# Substitutions in a minibinder against a bacterial GIY-YIG domain-containing protein

The starting design was a 70-residue minibinder, modelled with its second and third helices against a bacterial GIY-YIG domain-containing protein.

Target sequence: MYFIYILQSLKDQRTYVGYTDNVERRLIQHNSGYVRSTKHRIPFKLVFTEEFEIPAEAKRRELYWKSGAGRRQLKEYFDK

Starting binder sequence: QSPEEIRRKGNIIIRIIEERGLDYAAYVVNHLKEALRKGDYKYAEQYTDVLVMMARPAPKAYAEYMREAQ

Modelled complex:
């Protein structure tokens, strides 16, 4: 199984979109400061996951959530 | 949760993490300690939740927290 996950930084309130086969392990890696691209933004909370059987589908969803359309959808979600 | 409950639970998870040497959680422990010192109870509750999730790979620490926090 493959997962897209969306984190929200408690420091800056902005999101991070990632892809993994183990959401719990990856979230702990982020919050432990082991992920260079996010270490300045910890701590994070998990907001959303999507599960996929096929890695290509998870990758397409990662690209969507990183796109302008995905960002607008996330903003609407948080604004509700 | 009342401020008193938030403080109690935050102090429990800090103690457990430090006594059991879960060094990978140190950055978030420091954020929780600062939030408690300032009385920022919304942030303290959120940081506590993050730390409890981070304790799951240490099942004895996690079980100890769940027992004491009730």
């Amino acid at each position: 199984m493959y997962f897209i996950y969306i984190l929200q930084s408690l420091k800056d309130q902005r999101t991070y979109v990632g892809y993994t086969d183990n959401v719990e392990r990856r979230l702990i890696q982020h919050n432990s400061g082991y992920v260079r691209s996010t270490k300045h933004r910890i701590p994070f909370k998990l907001v959303f996951t999507e599960e996929f059987e096929i890695p290509a589908e998870a990758k397409r969803r990662e690209l969507y959530w990183k796109s302008g359309a995905g960002r607008r959808q996330l903003k609407e979600y948080f604004d509700k | 949760q009342s401020p008193e409950e938030i403080r109690r639970k935050g102090n429990i998870i800090i103690r457990i993490i430090e006594e059991r040497g879960l060094d990978y959680a140190a950055y978030v422990v420091n954020h929780l300690k600062e939030a408690l010192r300032k009385g920022d109870y919304k942030y303290a509750e959120q940081y506590t939740d993050v730390l409890v999730m981070m304790a799951r790979p240490a099942p004895k620490a996690y079980a100890e927290y769940m027992r004491e926090a009730q």

All structures and outcomes came from computational prediction of the interface, and none was confirmed by experiment.

From binder helix 2, Y24 rested on target I28 and made a backbone hydrogen bond to target S32, while Y27, V28 and H31 covered the target loop at I42 and P43. From helix 3, Q46 and Y47 reached target L10, and V50, M53, M54 and P57 lay along the target helix bearing L27, I28 and N31. Beside this largely nonpolar surface, binder R56 formed a salt bridge with target E24.

Each mutant was made from the best design so far, called the parent sequence, and compared with it. All substitutions were in the binder.

## R56P

Binder R56, in helix 3, lay against target E24 and paired with its negative charge. With proline there, the mutant was predicted to bind worse and was dropped. No reliable model of the complex emerged. Proline cannot form a salt bridge and lacks the backbone NH that supports a helix, so either loss could have been responsible.

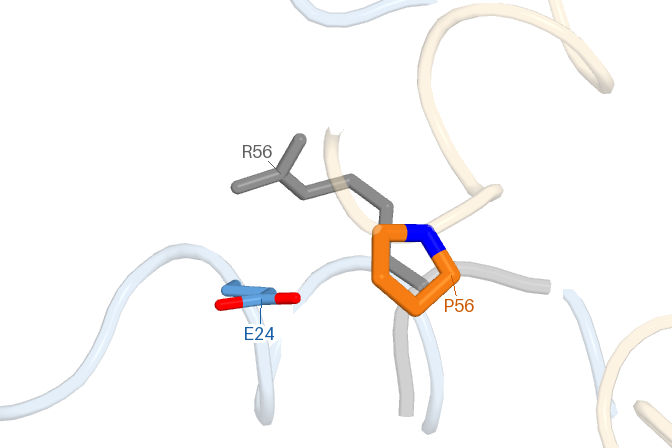
R56P beside target E24, with the old side chain in gray, the new one in orange and the target residue in blue. These views use one predicted model apiece and draw its polar contacts as dashes; a bond that most other predictions lack is treated as absent in the text.

## Y27P+V50T+P57A

In helix 2, binder Y27 touched target I42, and in helix 3, V50 and P57 touched target N31 and I28, respectively. Together the substitutions were expected to enhance affinity, and this mutant became the parent sequence.

Binder P27 and T50 kept their predecessors' partners, A57 only grazed target I28, and binder Y24 gained contact with target Y34. Replacing proline at 57 may have eased the geometry of helix 3, but a proline also entered helix 2, and no single substitution could be credited.

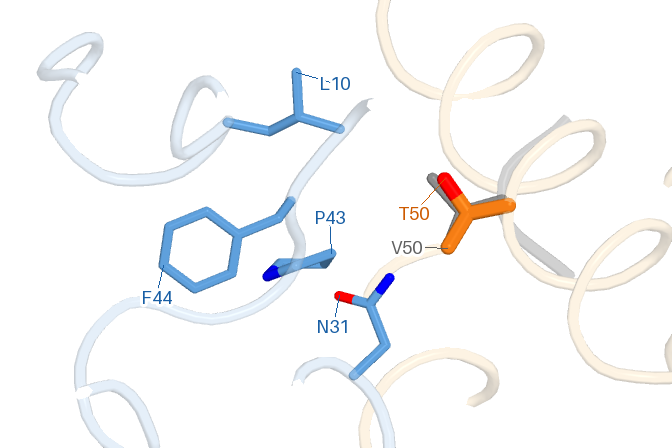
V50T with target L10, N31, P43 and F44.

## Y47T+R56H

Both positions lay in helix 3, where binder Y47 leaned on target L10 and P43 and binder R56 held the salt bridge to target E24. The mutant was predicted to bind far better and was carried forward as the parent sequence.

Binder T47 and H56 hardly reached those partners. Elsewhere, binder P27 met target S32, binder Y43 met target L10, and binder T50 hydrogen-bonded to the backbone of target F44. Packing was lost from binder Y24, P27 and T50 to target Y34, I42 and N31, respectively. The shorter side chains may have let the binder settle differently, although their separate effects were unknown.

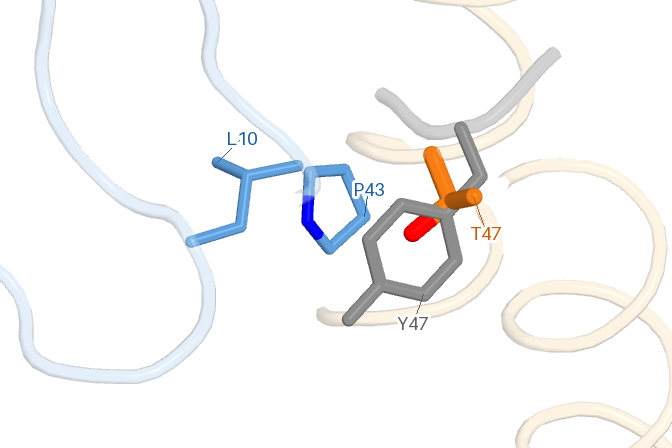
Y47T with target L10 and P43.

## Y24F+A57G

Binder Y24 sat on target I28, with its backbone bond to target S32, while binder A57 brushed target E24 and I28. This pair was predicted to be severely damaging and was not kept.

The binder could not be placed with confidence. The missing tyrosine hydroxyl may have mattered, or the flexibility of glycine may have loosened helix 3.

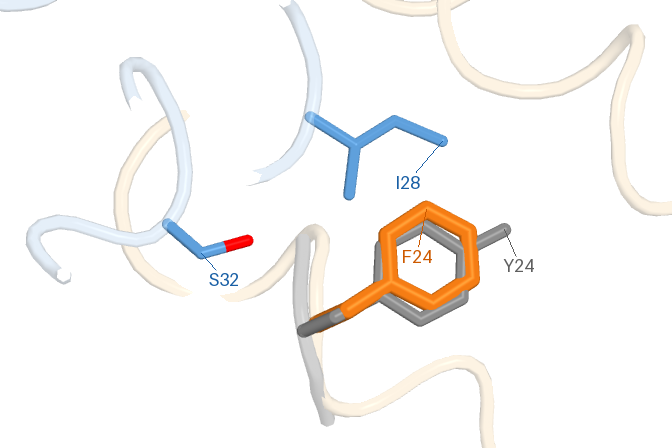
Y24F with target I28 and S32.

## T50V

Binder T50 hydrogen-bonded to the backbone of target F44. Restoring valine, which has a methyl in place of the hydroxyl, was predicted to be advantageous, and the mutant became the parent sequence.

V50 nestled against target N31 and P43. Binder H56 now packed against target E24 and hydrogen-bonded to it, while binder P27 eased off target S32. A small nonpolar group apparently suited this spot better than a polar one. Threonine had arrived within a favorable combination, which showed that a group can succeed without every member being the best choice.

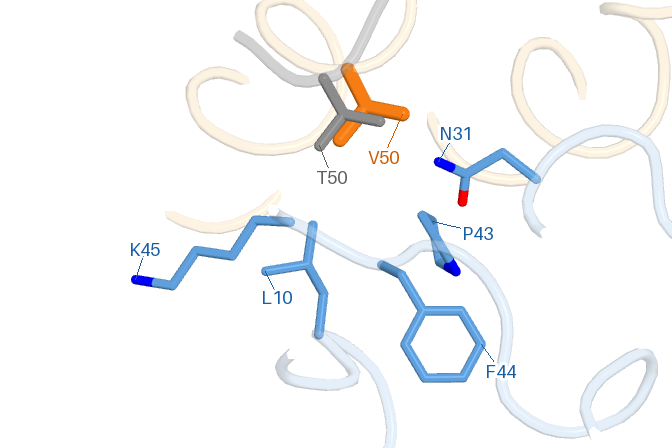
T50V with target L10, N31, P43, F44 and K45.

## Q46Y+T47L+H56N

Along binder helix 3, Q46 touched target L10, T47 skimmed target L10 and P43, and H56 bonded to target E24. The substitutions were expected to reduce affinity sharply, so the parent sequence stayed.

No dependable arrangement of the complex was found. Crowding near target L10 and a poorer reach from asparagine to target E24 were both plausible causes.

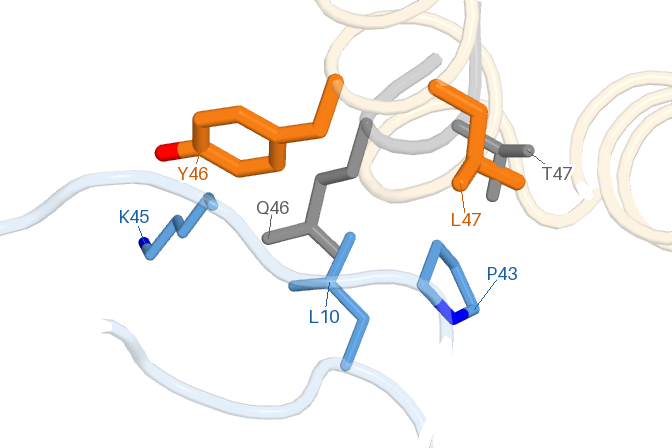
Q46Y and T47L with target L10, P43 and K45.

## Y24V

Binder Y24 covered target I28 and made the backbone bond to target S32. The valine mutant was predicted to bind worse and was set aside.

V24 kept both interactions, but others shifted. Binder H31 lost a hydrogen bond to the backbone of target I42, binder V50 traded target N31 for K45, and binder H56 lost its packing against target E24. New contacts from binder P27 to target S32 and binder A57 to target E24 apparently did not compensate. Tyrosine may have helped set the position of the whole binder.

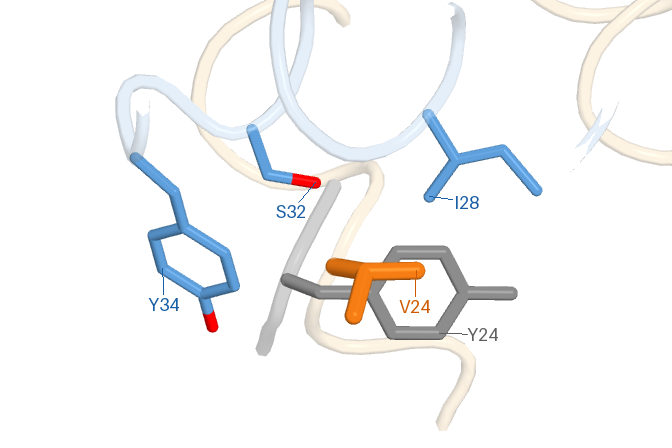
Y24V with target I28, S32 and Y34.

## P27S+H31V+T47Y

Binder H31 lay on target I42 and P43 and hydrogen-bonded to the I42 backbone. Binder P27 only skirted target N31, S32 and I42, as binder T47 did target L10 and P43. The combination was predicted to be tolerated, with essentially no change, and the parent sequence was retained.

V31 kept only target P43, S27 grazed target I42, and Y47 regained target L10 and P43. Binder Y24 picked up target Y34, while binder Y43 and M54 lost target L10 and I28, respectively. Added packing may have balanced the losses, including that of the hydrogen bond.

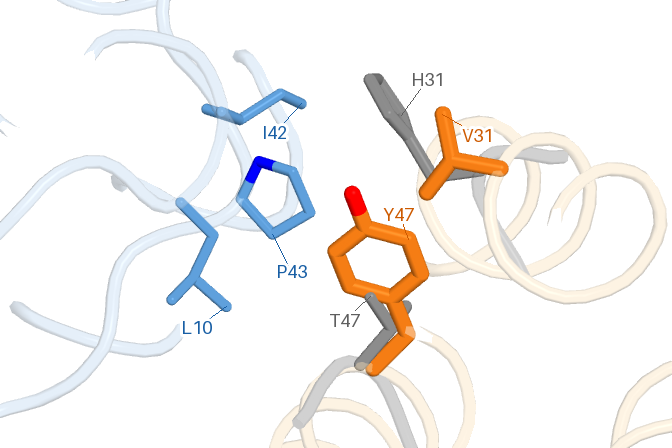
H31V and T47Y with target L10, I42 and P43.

## Y24M+H31M

In binder helix 2, Y24 engaged target I28 and S32, and H31 engaged target I42 and P43. Methionine at both positions was expected to reduce affinity and was not adopted.

M24 preserved the local contacts, and M31 still covered the target loop but without the hydrogen bond. Binder V50 moved from target N31 to K45, and binder H56 lost its packing against target E24. The resemblance to Y24V suggested a similar shift, though either substitution could have contributed.

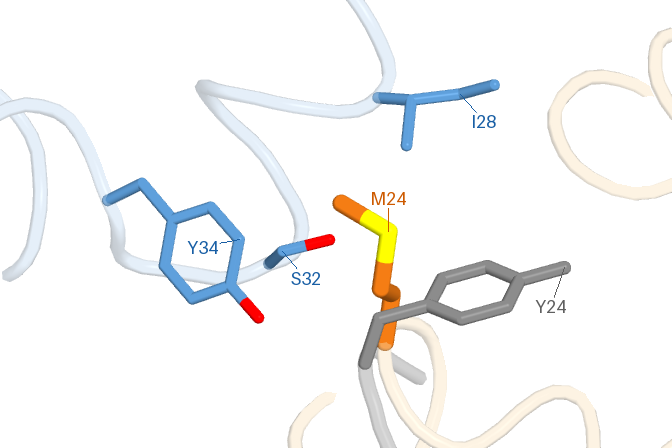
Y24M with target I28, S32 and Y34.

## V50M

Binder V50 fitted between target N31 and P43. With the longer methionine, the mutant was predicted to bind far worse, and valine stayed.

M50 stretched across target L10, P43, F44 and K45 but left N31. Binder V28 lost target P43, while binder Y24 and P27 gained target Y34 and I42, respectively. Methionine was probably too large for this central site and displaced its neighbors, so touching more of the target brought no benefit.

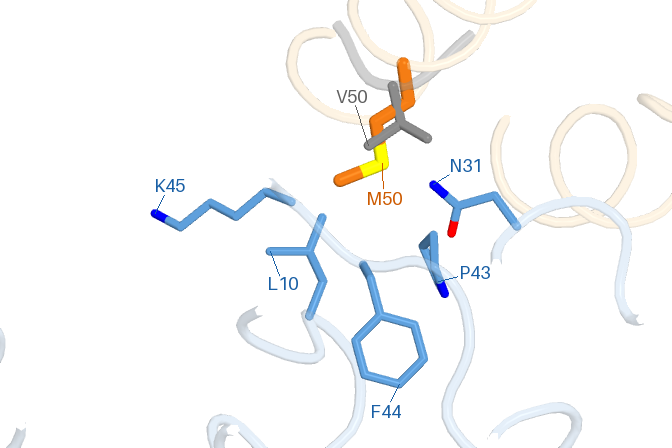
V50M with target L10, N31, P43, F44 and K45.

## Q46A

Binder Q46, in helix 3, rested against target L10. Trimming it to alanine was predicted to leave binding about the same, and the parent sequence was kept.

A46 still touched that leucine. The contact probably depended on atoms near the binder backbone, with little help from the glutamine amide.

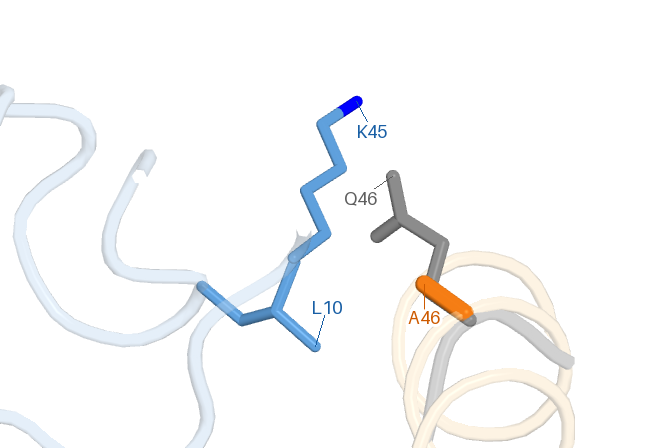
Q46A with target L10 and K45.

## Y24S+M54S+H56K

These binder residues all faced the target helix: Y24 at I28 and S32, M54 at I28, N31 and S32, and H56 at E24. Replacing them was predicted to be highly damaging, and the mutant was discarded.

S24 retained only the backbone bond, S54 scarcely reached target I28, and K56 found no lasting partner despite its positive charge. Binder H31 lost its hydrogen bond, binder V50 left target N31 and P43 for K45, and binder P27 met target S32. The small polar serines probably left target I28 poorly covered, although the lysine may have shared the blame.

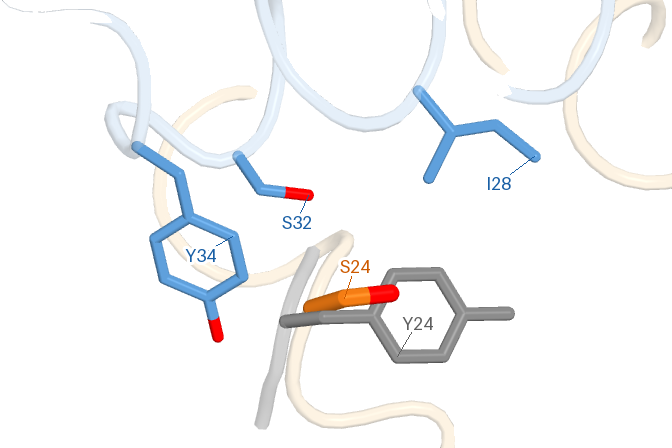
Y24S with target I28, S32 and Y34.

## H31F

Binder H31 combined packing against target I42 and P43 with a hydrogen bond to the I42 backbone. Phenylalanine was expected to reduce affinity greatly, so histidine remained.

F31 touched the same residues, but its ring could not supply the bond. A larger nonpolar ring beside an unpaired backbone group was the likely problem. The lost bond alone seemed an incomplete explanation, since the smaller valine had been tolerated in P27S+H31V+T47Y.

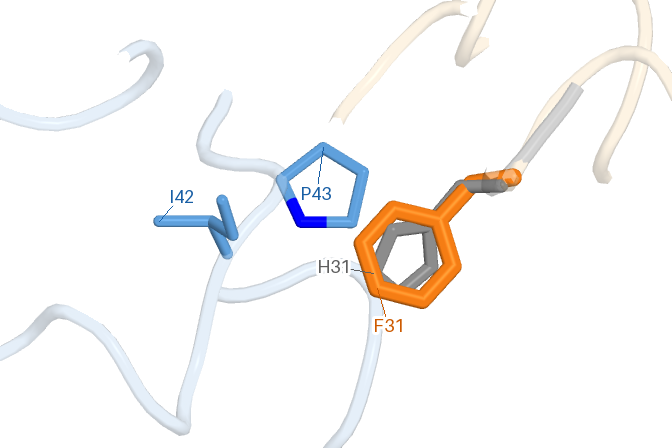
H31F with target I42 and P43.

## P27V+H31V+Q46W

Binder P27 lightly touched target N31, S32 and I42, binder H31 held target I42 and P43, and binder Q46 met target L10. This mutant was predicted to bind much worse and was not carried forward.

Its placement was too uncertain to reveal contacts. Because H31V had appeared in a tolerated combination, the cause might have been valine at 27, bulky tryptophan at 46, or the absence of a compensating tyrosine at 47.

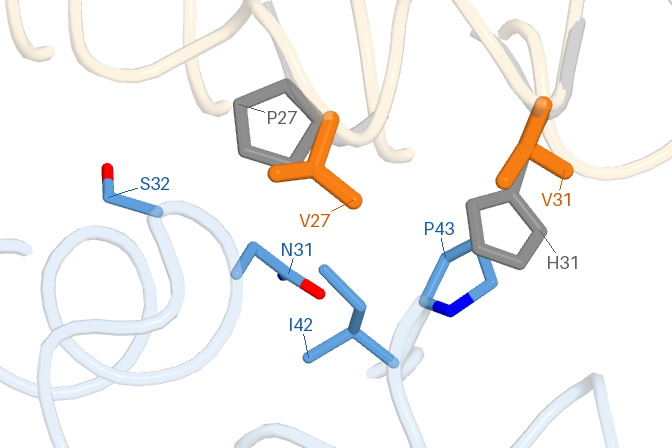
H31V and P27V laid onto the pose of the parent sequence, with target N31, S32, I42 and P43.

## M53Y+A57Y

In binder helix 3, M53 lay across target L27 and I28, and A57 just reached target I28. The paired tyrosines were predicted to be damaging, leaving the parent sequence in place.

Y53 touched target E24 and L27 but gave up I28, while Y57 spread over target E24, R25 and I28. The new contacts did not readily explain the decline, though rigid rings may have fitted this surface less closely than methionine and alanine.

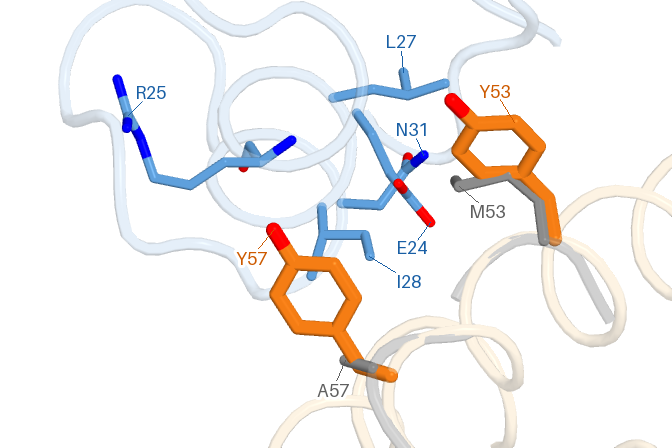
M53Y and A57Y with target E24, R25, L27, I28 and N31.

## V28I

Binder V28, in helix 2, sat against target N31 and P43. Isoleucine was predicted to be tolerated without a clear gain, so valine was kept.

The new side chain held both contacts and also reached target I42. There seemed to be room for an extra carbon, but little reward for adding it.

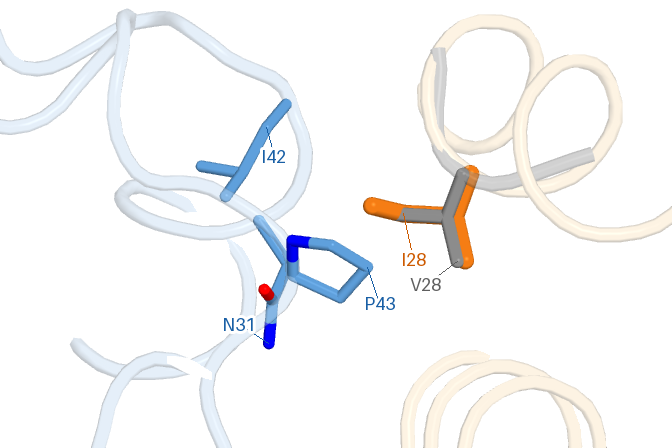
V28I with target N31, I42 and P43.

## T47K

Binder T47 made only glancing contact with target L10 and P43. Lysine there was expected to reduce affinity severely and was rejected.

The prediction gave no trustworthy binding geometry. A long, charged side chain may have been costly to bury beside these nonpolar target residues, so even a lightly engaged position could restrict the choice of residue.

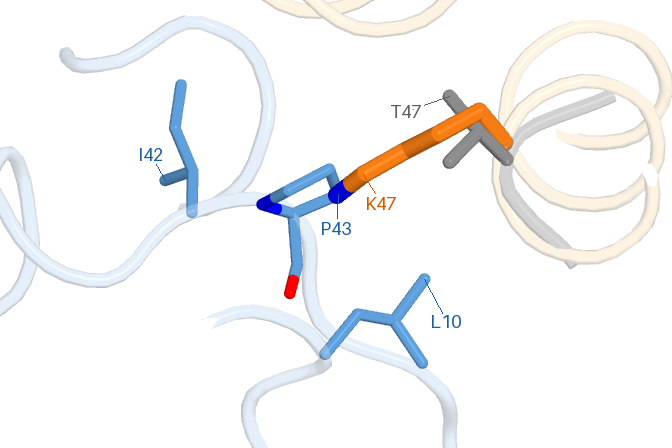
T47K laid onto the pose of the parent sequence, with target L10, I42 and P43.

## Y43V+M53F

In binder helix 3, Y43 leaned on target L10, and M53 on target L27 and I28. The mutant was predicted to bind worse and did not replace the parent sequence.

V43 made no consistent contact, whereas F53 kept target L27 and I28 and added E24. Uncovering target L10 was a plausible cost, but a poor fit of the ring at binder position 53 could not be excluded.

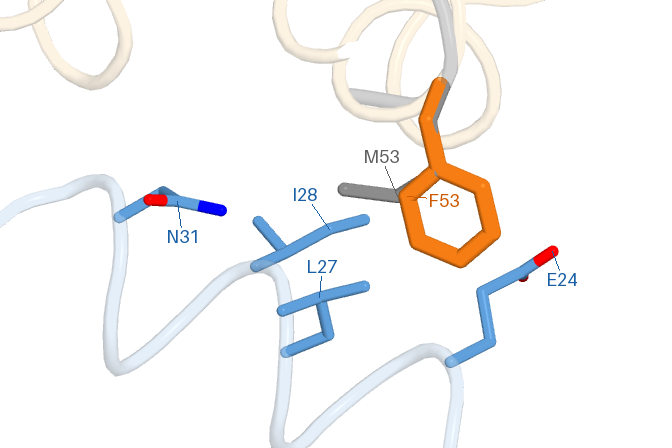
M53F with target E24, L27, I28 and N31.

## The resulting design: Y27P+Y47T+R56H+P57A

The best design overall was the parent sequence established by T50V, which had returned position 50 to its starting residue. It was predicted to bind far better than the starting design, and its interface was modelled with confidence.

Final binder sequence: QSPEEIRRKGNIIIRIIEERGLDYAAPVVNHLKEALRKGDYKYAEQTTDVLVMMAHAAPKAYAEYMREAQ

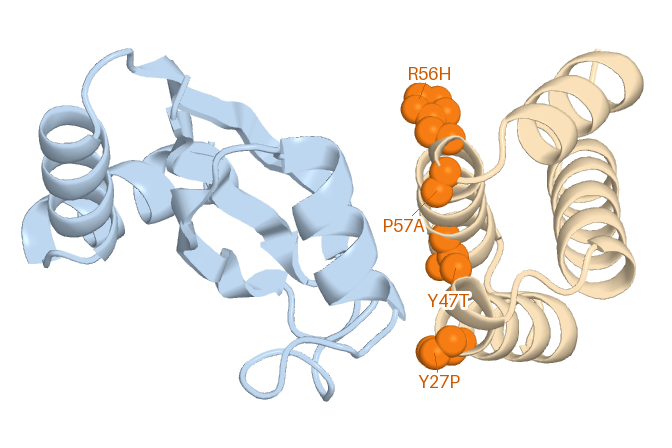
The whole final complex, with the target in pale blue, the binder in pale orange and the side chains that differ from the start as orange spheres.

## What the predictions favored against this target

The predictions favored a closely fitted, mostly nonpolar center. Against target N31 and P43, that meant valine at binder position 50 and valine or isoleucine at 28. Along the target helix from L27 to S32, they favored keeping binder Y24, M53 and M54, although the methionines were only ever changed alongside other residues.

Around this center, the favored design used histidines that both packed and hydrogen-bonded: binder H31 to the backbone of target I42, and binder H56 to target E24. Near target L10, it had tyrosine at binder position 43 and a small, uncharged threonine at 47, while glutamine and alanine served about equally at 46. Binder T47 and H56 brought their large predicted gain as a pair, and the separate value of P27 and A57 remained unknown.

The clearest binder choices to avoid were phenylalanine at 31, lysine at 47 and methionine at 50, followed by valine at 24, threonine at 50 and proline at 56. Aromatic residues at 46, 53 or 57 also fared poorly, though only combinations were tested. Overall, the predictions favored side chains that let both binder helices sit well on the target over larger ones that merely reached more of it.